# Mutating a minibinder against a dinitrogenase iron-molybdenum cofactor biosynthesis domain-containing protein from Anaerolineae

Target: MRIAVTAKGAGLGAWLDADFARSLQVVIVGDDDRFEAWPNPFRTVEGNAAGLDLARRLLESGVNALITGDIAPEAQAMLEQAGVRVQHAERGSVLELVEAFRAAASIH

Starting binder: SKHFFTLKELAEVQRELKEYFENGAGDAESEEELVARVREKLGSKFDDDVEEALREAVREAAEEPDPDQGLADLALDLMLEAYKKRNQ

Computed backbone of the complex, before any changes:
Amino acid sequence: MRIAVTAKGAGLGAWLDADFARSLQVVIVGDDDRFEAWPNPFRTVEGNAAGLDLARRLLESGVNALITGDIAPEAQAMLEQAGVRVQHAERGSVLELVEAFRAAASIH
Amino acid sequence: SKHFFTLKELAEVQRELKEYFENGAGDAESEEELVARVREKLGSKFDDDVEEALREAVREAAEEPDPDQGLADLALDLMLEAYKKRNQ
């Protein structure tokens, strides 16, 4: 399972970036606890296209889940229709959010 | 010589870093206590490179005048970066 988090920086200690479309970084954590990060290339794209472009890039990256804050309905729908679980959060570091996501998933 | 840390191990380190920054960061005795506690949490994965990365990270984080993350979270990221560099 590959879990993406929109973040303020490129590390596991970076805080959540709660604005999906304008987020600074995407951090992706795998089941092997390795991670990668890349800057959001679409944060300056006009209007709702930014969120759709980022969502499309996440699909190309092969993520299974996304942890983010505010996300436009059409971007969330694109991800969910492709089988990506979208989890909303208000605050936390990448590490904390991924750990909490995994703990909730293991209960079910 | 190169160790990989699980997210659970890193969460334990983060918890120790939070305690350190809440209870007296910058004191030499407190730094030694932090090192000892992290050594306990990481066990055999705690080598000289981890110790040096940890010490460098907490000292650097404490000097940050306006961090855009918590000091413990910043120190965690700095430690991982320093450890990676030392094992290149």
């Amino acid at each position: 399972m590959r879990i993406a988090v929109t973040a303020k920086g490129a590390g596991l200690g970076a805080w959540l970036d709660a604005d999906f479309a304008r987020s600074l970084q995407v951090v992706i954590v795998g089941d092997d606890d390795r991670f990668e990060a890349w800057p959001n290339p679409f944060r300056t794209v006009e209007g709702n296209a930014a969120g759709l472009d980022l969502a499309r890039r996440l699909l190309e990256s092969g993520v299974n889940a996304l942890i983010t804050g505010d996300i436009a309905p059409e971007a969330q729908a694109m991800l969910e229709q492709a089988g990506v679980r979208v989890q909303h959060a208000e605050r936390g570091s990448v590490l904390e959010l991924v750990e909490a996501f995994r703990a909730a998933a293991s209960i079910h | 010589s190169k160790h990989f840390f699980t997210l659970k191990e890193l969460a334990e380190v983060q918890r120790e870093l939070k305690e350190y920054f809440e209870n007296g960061a910058g004191d030499a005795e407190s730094e030694e206590e932090l090192v000892a506690r992290v050594r306990e949490k990481l066990g055999s994965k705690f080598d000289d490179d981890v110790e040096e990365a940890l010490r460098e990270a907490v000292r650097e984080a404490a000097e940050e005048p306006d961090p855009d993350q918590g000091l413990a979270d910043l120190a965690l990221d700095l430690m991982l970066e320093a450890y990676k560099k030392r094992n290149q």

All structures and binding outcomes here were predicted by computation, and none was measured.

## T6Y + E19A

The binder's loop residue Thr6 grazed target Asp33, while Glu19 in helix 1 had no lasting contact. Per the model, T6Y + E19A probably boosted affinity, and this variant became the baseline, the design to beat. Tyr6 also only grazed the target and Ala19 stayed clear, so contacts explained neither the gain nor which mutation supplied it.

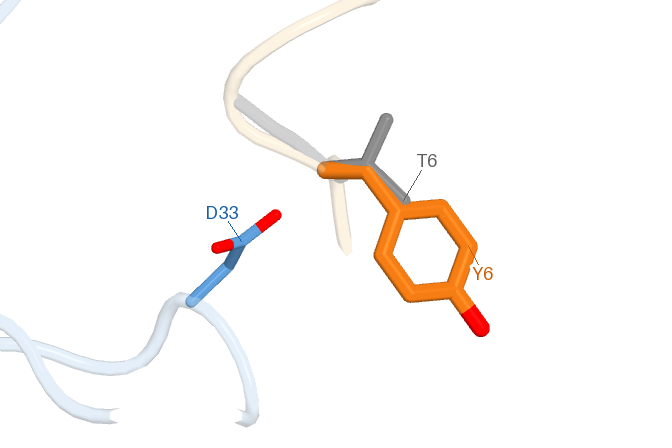
T6Y beside target Asp33, with the old side chain gray, the new one orange and target residues blue. Each close-up shows one of several predicted models, with close polar atoms joined by dashes; some don't hold up in repeat predictions, and the text doesn't count them.

## A11P + D73P

Ala11 in helix 1 brushed target Leu95 and Glu99. Asp73 in helix 4 lay against target Gly13 and hydrogen-bonded to Trp15, near the like-charged Glu96. Together, the mutations gave a severely compromised predicted affinity and were dropped. No reliable pose emerged; proline lacks a backbone NH and could have disrupted either helix.

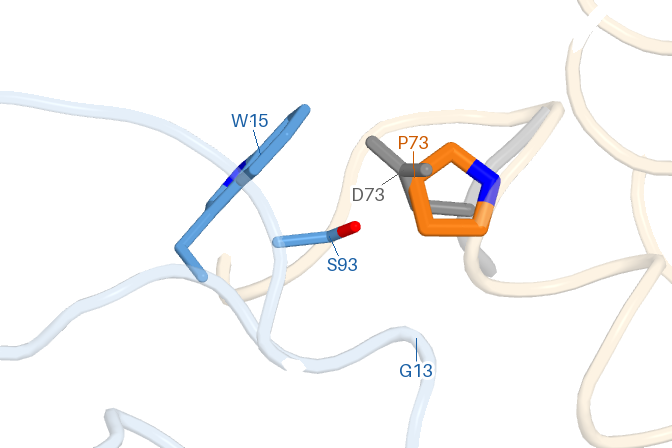
D73P with target Gly13, Trp15 and Ser93.

## F4E + L7Y

Loop residue Phe4 rested on target Asp32, Asp33 and Arg34. Leu7 in helix 1 packed against target Val29, Asp33, Leu95 and Val98. Swapping in F4E + L7Y left a far weaker predicted binder that could not be placed confidently. Lost phenyl packing or crowding by tyrosine might have been responsible.

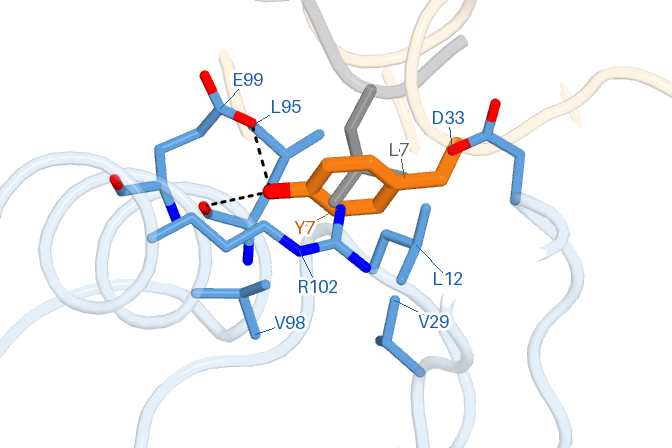
L7Y with target Leu12, Val29, Asp33, Leu95, Val98, Glu99 and Arg102.

## D73Y

This mutation removed the Asp73 hydrogen bond donor or acceptor pairing with target Trp15, along with the charge near Glu96. The model indicated sharply lower affinity. Tyr73 packed on target Gly13, Trp15, Ser93 and Glu96, but binder Gln14 and Asp77 lost hydrogen bonds to target Ser93 and Ala14. Extra packing apparently could not replace the polar network.

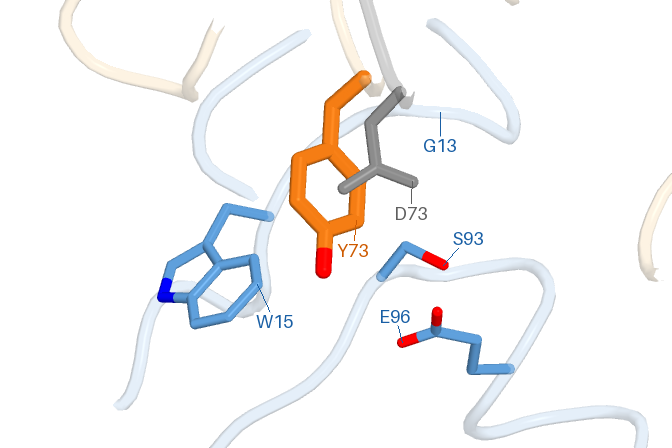
D73Y with target Gly13, Trp15, Ser93 and Glu96.

## L76I

Leu76 in helix 4 lightly touched target Gly13 and Leu95. Introduced into the binder, L76I greatly reduced predicted affinity. The binding pose became uncertain, perhaps because isoleucine branches next to the backbone and suits helices less well.

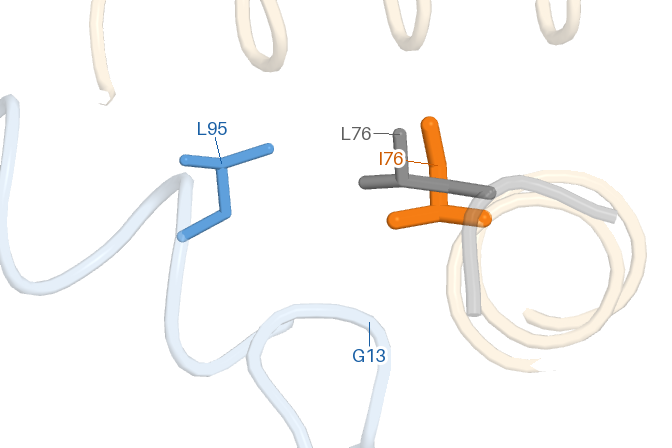
L76I with target Gly13 and Leu95.

## D73R

Arginine reversed the charge of Asp73, which sat on target Gly13 near Glu96. With D73R, the binder ended up much weaker in the model, with no dependable pose. Despite the potential attraction to target Glu96, a long side chain probably could not reproduce aspartate's fit.

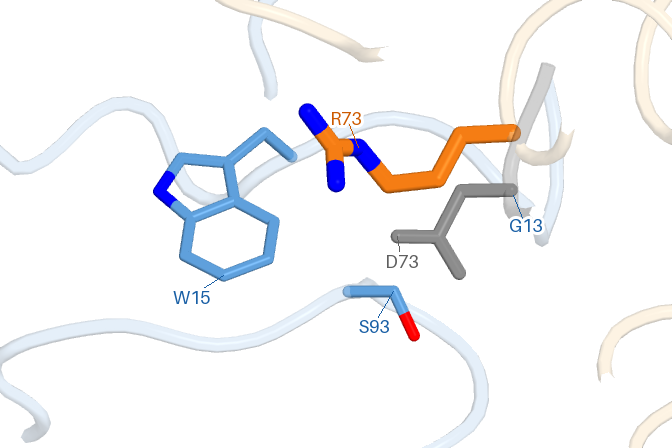
D73R with target Gly13, Trp15 and Ser93.

## G70E

Gly70, in the loop before helix 4, skimmed target Trp15. Per the model, G70E probably lowered affinity. Glu70 found no stable partner, and hydrogen bonds from binder Gln14 to target Ser93 and binder Asp73 to target Trp15 disappeared. The loop may have needed glycine's small size or flexibility.

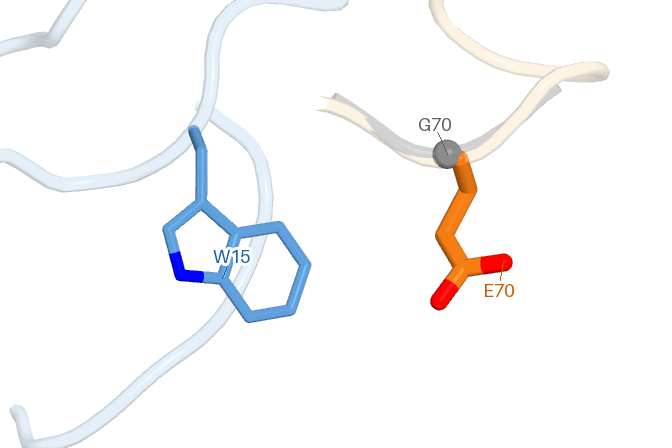
G70E with target Trp15.

## D73A

Alanine trimmed away the Asp73 carboxylate that bonded to target Trp15. Predicted affinity was badly compromised, and the model settled on no convincing pose. Since a small replacement fared as poorly as bulky ones, the carboxylate's hydrogen bonding likely outweighed any repulsion from target Glu96.

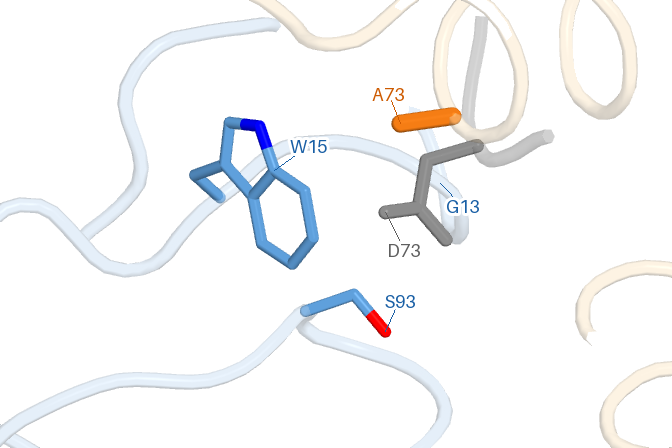
D73A with target Gly13, Trp15 and Ser93.

## A82K

Ala82 in helix 4 made no persistent target contact. Swapping in A82K produced a stronger predicted binder, which became the baseline. Lys82 made none either, so any benefit was presumably indirect, perhaps from offsetting the binder's negative charge.

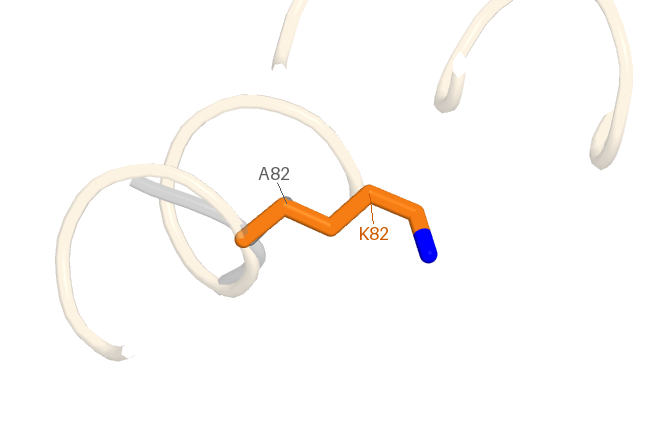
A82K, with no target residue close enough to draw.

## Y6F + G70Y

In this baseline, Tyr6 packed on target Asp33 and Gly70 brushed target Trp15. The model suggested that Y6F + G70Y cut affinity steeply. The pose was unresolved. Replacing glycine again was a plausible cause, though the lost tyrosine hydroxyl could not be excluded.

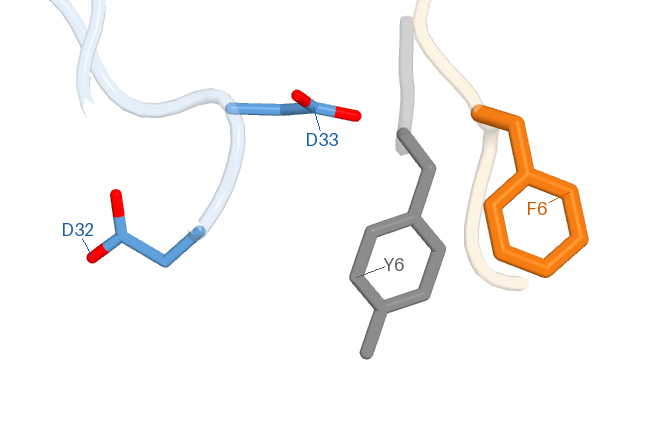
Y6F with target Asp32 and Asp33.

## L76V

Leu76 now made only glancing contact with target Leu95. Introducing L76V compromised predicted affinity, though less than isoleucine had. Val76 no longer reached the target consistently. Both replacements branch next to the backbone, suggesting that helix 4 preferred leucine's shape.

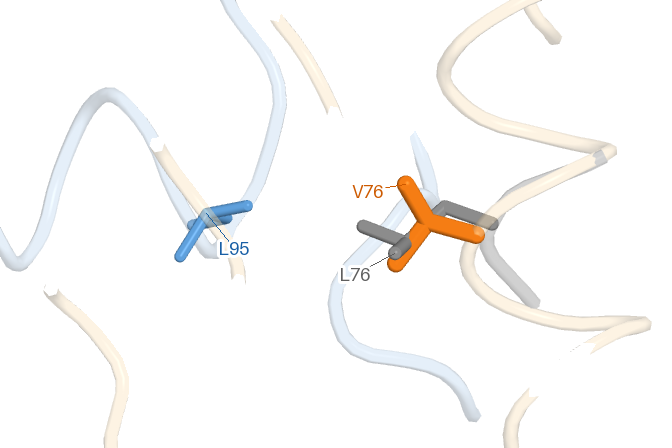
L76V with target Leu95.

## A11P + D68F

Ala11 bordered target Leu95 and Glu99, while loop residue Asp68 grazed target Lys8 and Trp15. With both swapped, the binder ended up far weaker in the prediction and lacked a credible pose. Proline may have distorted helix 1, but it was never tested alone.

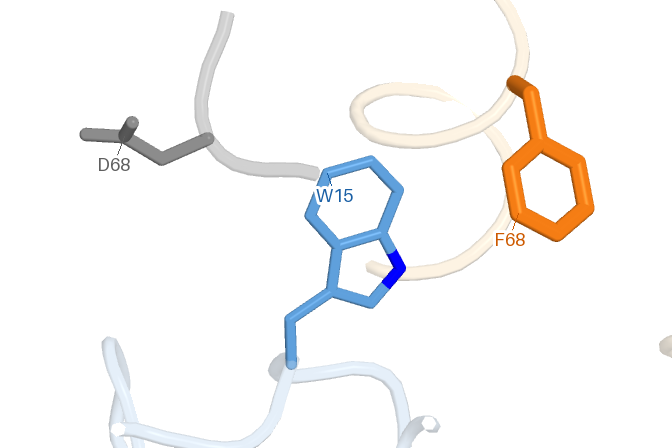
D68F with target Trp15, the variant laid onto the earlier design's pose.

## L71A

Leu71, early in helix 4, had no regular target contact. Per the model, L71A probably raised affinity, and it joined the baseline. Ala71 also stayed clear, but binder Leu7 traded target Val98 for Glu99, and binder Gln14 lost its hydrogen bond to target Glu96. These shifts offered no clear explanation.

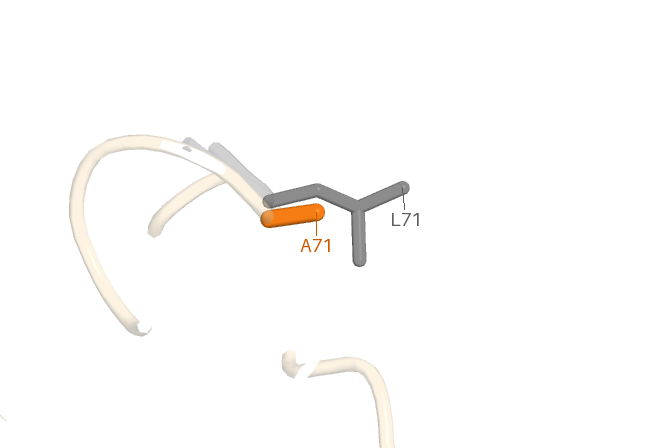
L71A, with no target residue near enough to show.

## L7Q + L80R

Leu7 now packed on target Val29, Asp31, Asp32, Leu95 and Glu99, with a backbone hydrogen bond to Asp31. Leu80 in helix 4 brushed target Leu12 and Asp33. The pair gave a drastically reduced predicted affinity and no trustworthy pose. Either polar replacement could have spoiled hydrophobic packing.

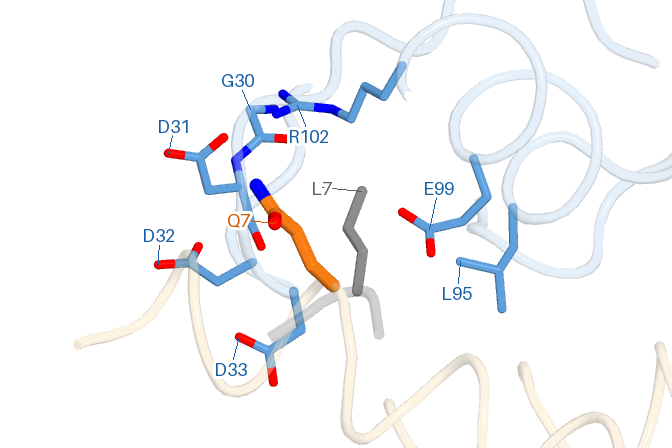
L7Q with target Gly30 to Asp33, Leu95, Glu99 and Arg102, the variant laid onto the earlier design's pose.

## F5N

Loop residue Phe5 packed on target Asp33 and hydrogen-bonded to it through the backbone. Swapping in F5N left a much weaker predicted binder. Asn5 scarcely touched that residue, binder Phe4 lost target Arg34, and binder Leu7 shifted from target Asp31 to Asp33. The phenyl ring had probably kept the loop aligned.

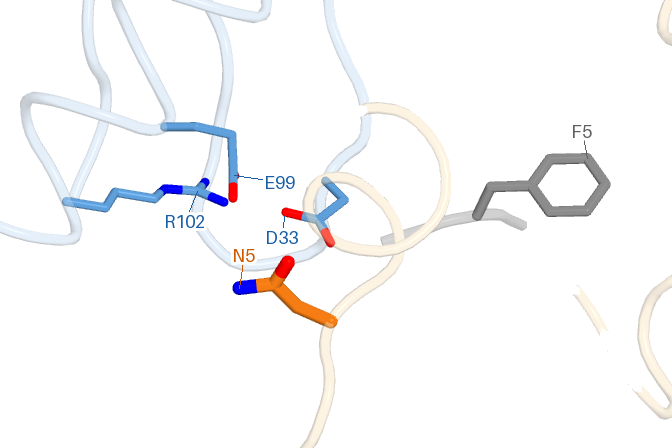
F5N with target Asp33, Glu99 and Arg102, the old binder laid onto the new pose.

## F4Q + L7W

Phe4 leaned on target Arg34, and Leu7 sat against target Val29 and Leu95. According to the model, F4Q + L7W probably lowered affinity greatly. Yet Gln4 hydrogen-bonded to target Arg34, Trp7 packed on target Leu12, Val29, Leu95 and Val98, and binder Arg15 gained a salt bridge to target Glu99. Contacts did not explain the loss, although tryptophan may have been too bulky.

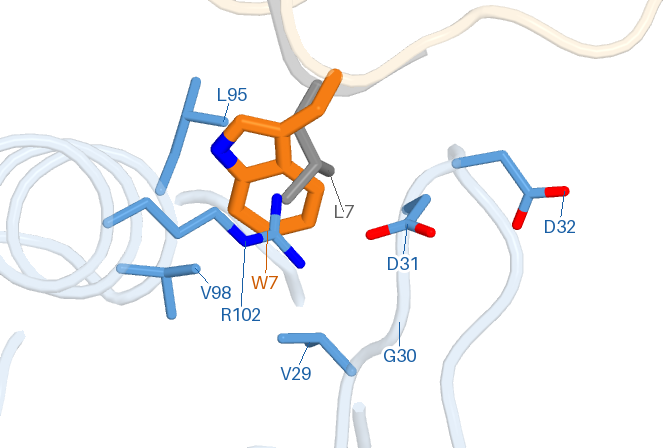
L7W with target Val29 to Asp32, Leu95, Val98 and Arg102.

## L7Y

Here tyrosine alone replaced Leu7 against target Val29 and Leu95. Predicted affinity was heavily compromised. Tyr7 packed more widely and hydrogen-bonded to the backbone of target Asp32 and Arg34, but the Asp31 backbone bond vanished, as did the bond from binder Asp77 to target Ala14. The larger ring probably disturbed how the binder sat.

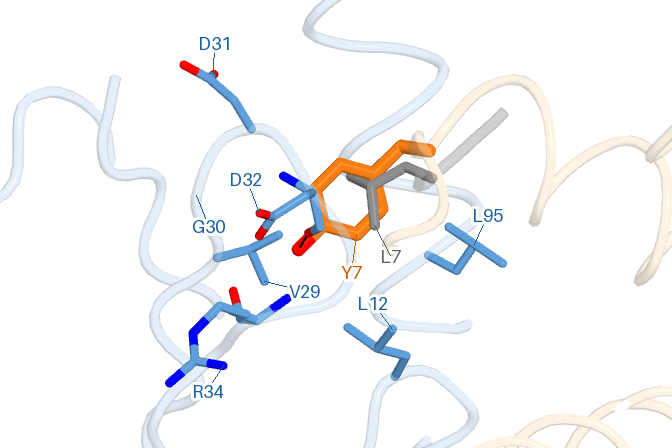
L7Y with target Leu12, Val29 to Asp32, Arg34 and Leu95.

## Y6T

This mutation restored threonine where Tyr6 grazed target Asp31 and Asp32. With Y6T, the binder was predicted to bind about like the baseline, which was retained. Thr6 brushed target Asp33, and binder Leu7 bonded there instead of to Asp31, while binder Phe5 lost packing and a backbone bond. Tyrosine therefore seemed dispensable in this background.

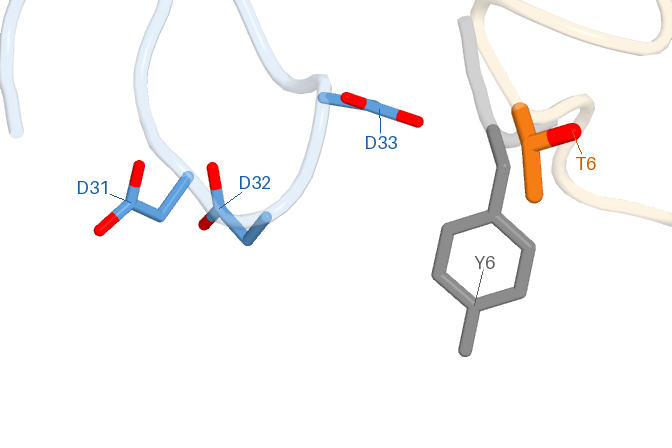
Y6T with target Asp31, Asp32 and Asp33.

## What the predictions favor

The best design carried T6Y + E19A + L71A + A82K. It had a confidently modelled interface and far better predicted binding than the start.

Final binder: SKHFFYLKELAEVQRELKAYFENGAGDAESEEELVARVREKLGSKFDDDVEEALREAVREAAEEPDPDQGAADLALDLMLEKYKKRNQ

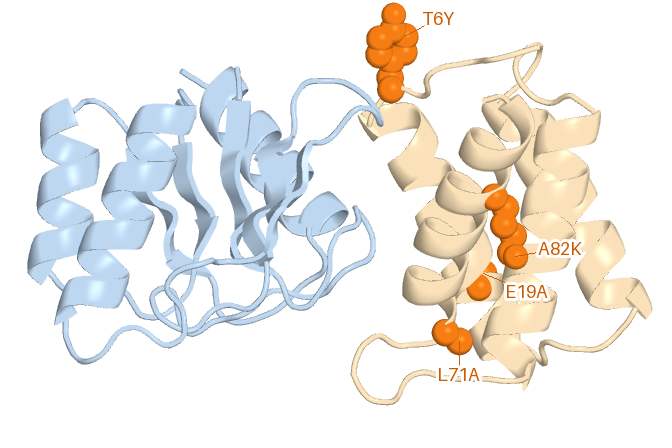
The final complex, with the target pale blue, the binder pale orange and mutated side chains as orange spheres.

The predictions favored Phe5 and Leu7 against the target's Asp31 to Arg34 loop, with Leu7 also covering target Val29 and Leu95. Position 7 seemed to need a medium-sized aliphatic side chain. Phe4 packed on target Arg34, though it was never mutated alone.

Along the target's Gly11 to Trp15 loop, the model favored short, hydrogen-bonding Asp73, supported by Gly70 and Leu76. Binder Gln69 and Asp77 bonded to the same loop. Binder Gln14, Lys18 and Lys84 made polar links to target Ser93, Glu96 and Asp33, respectively. None of these five was varied.

Predicted gains came from positions with little or no target contact. The predictions argued against bulky rings at binder position 7, replacing Phe5, Gly70 or Asp73, branching next to the backbone at position 76, and probably proline within the helices.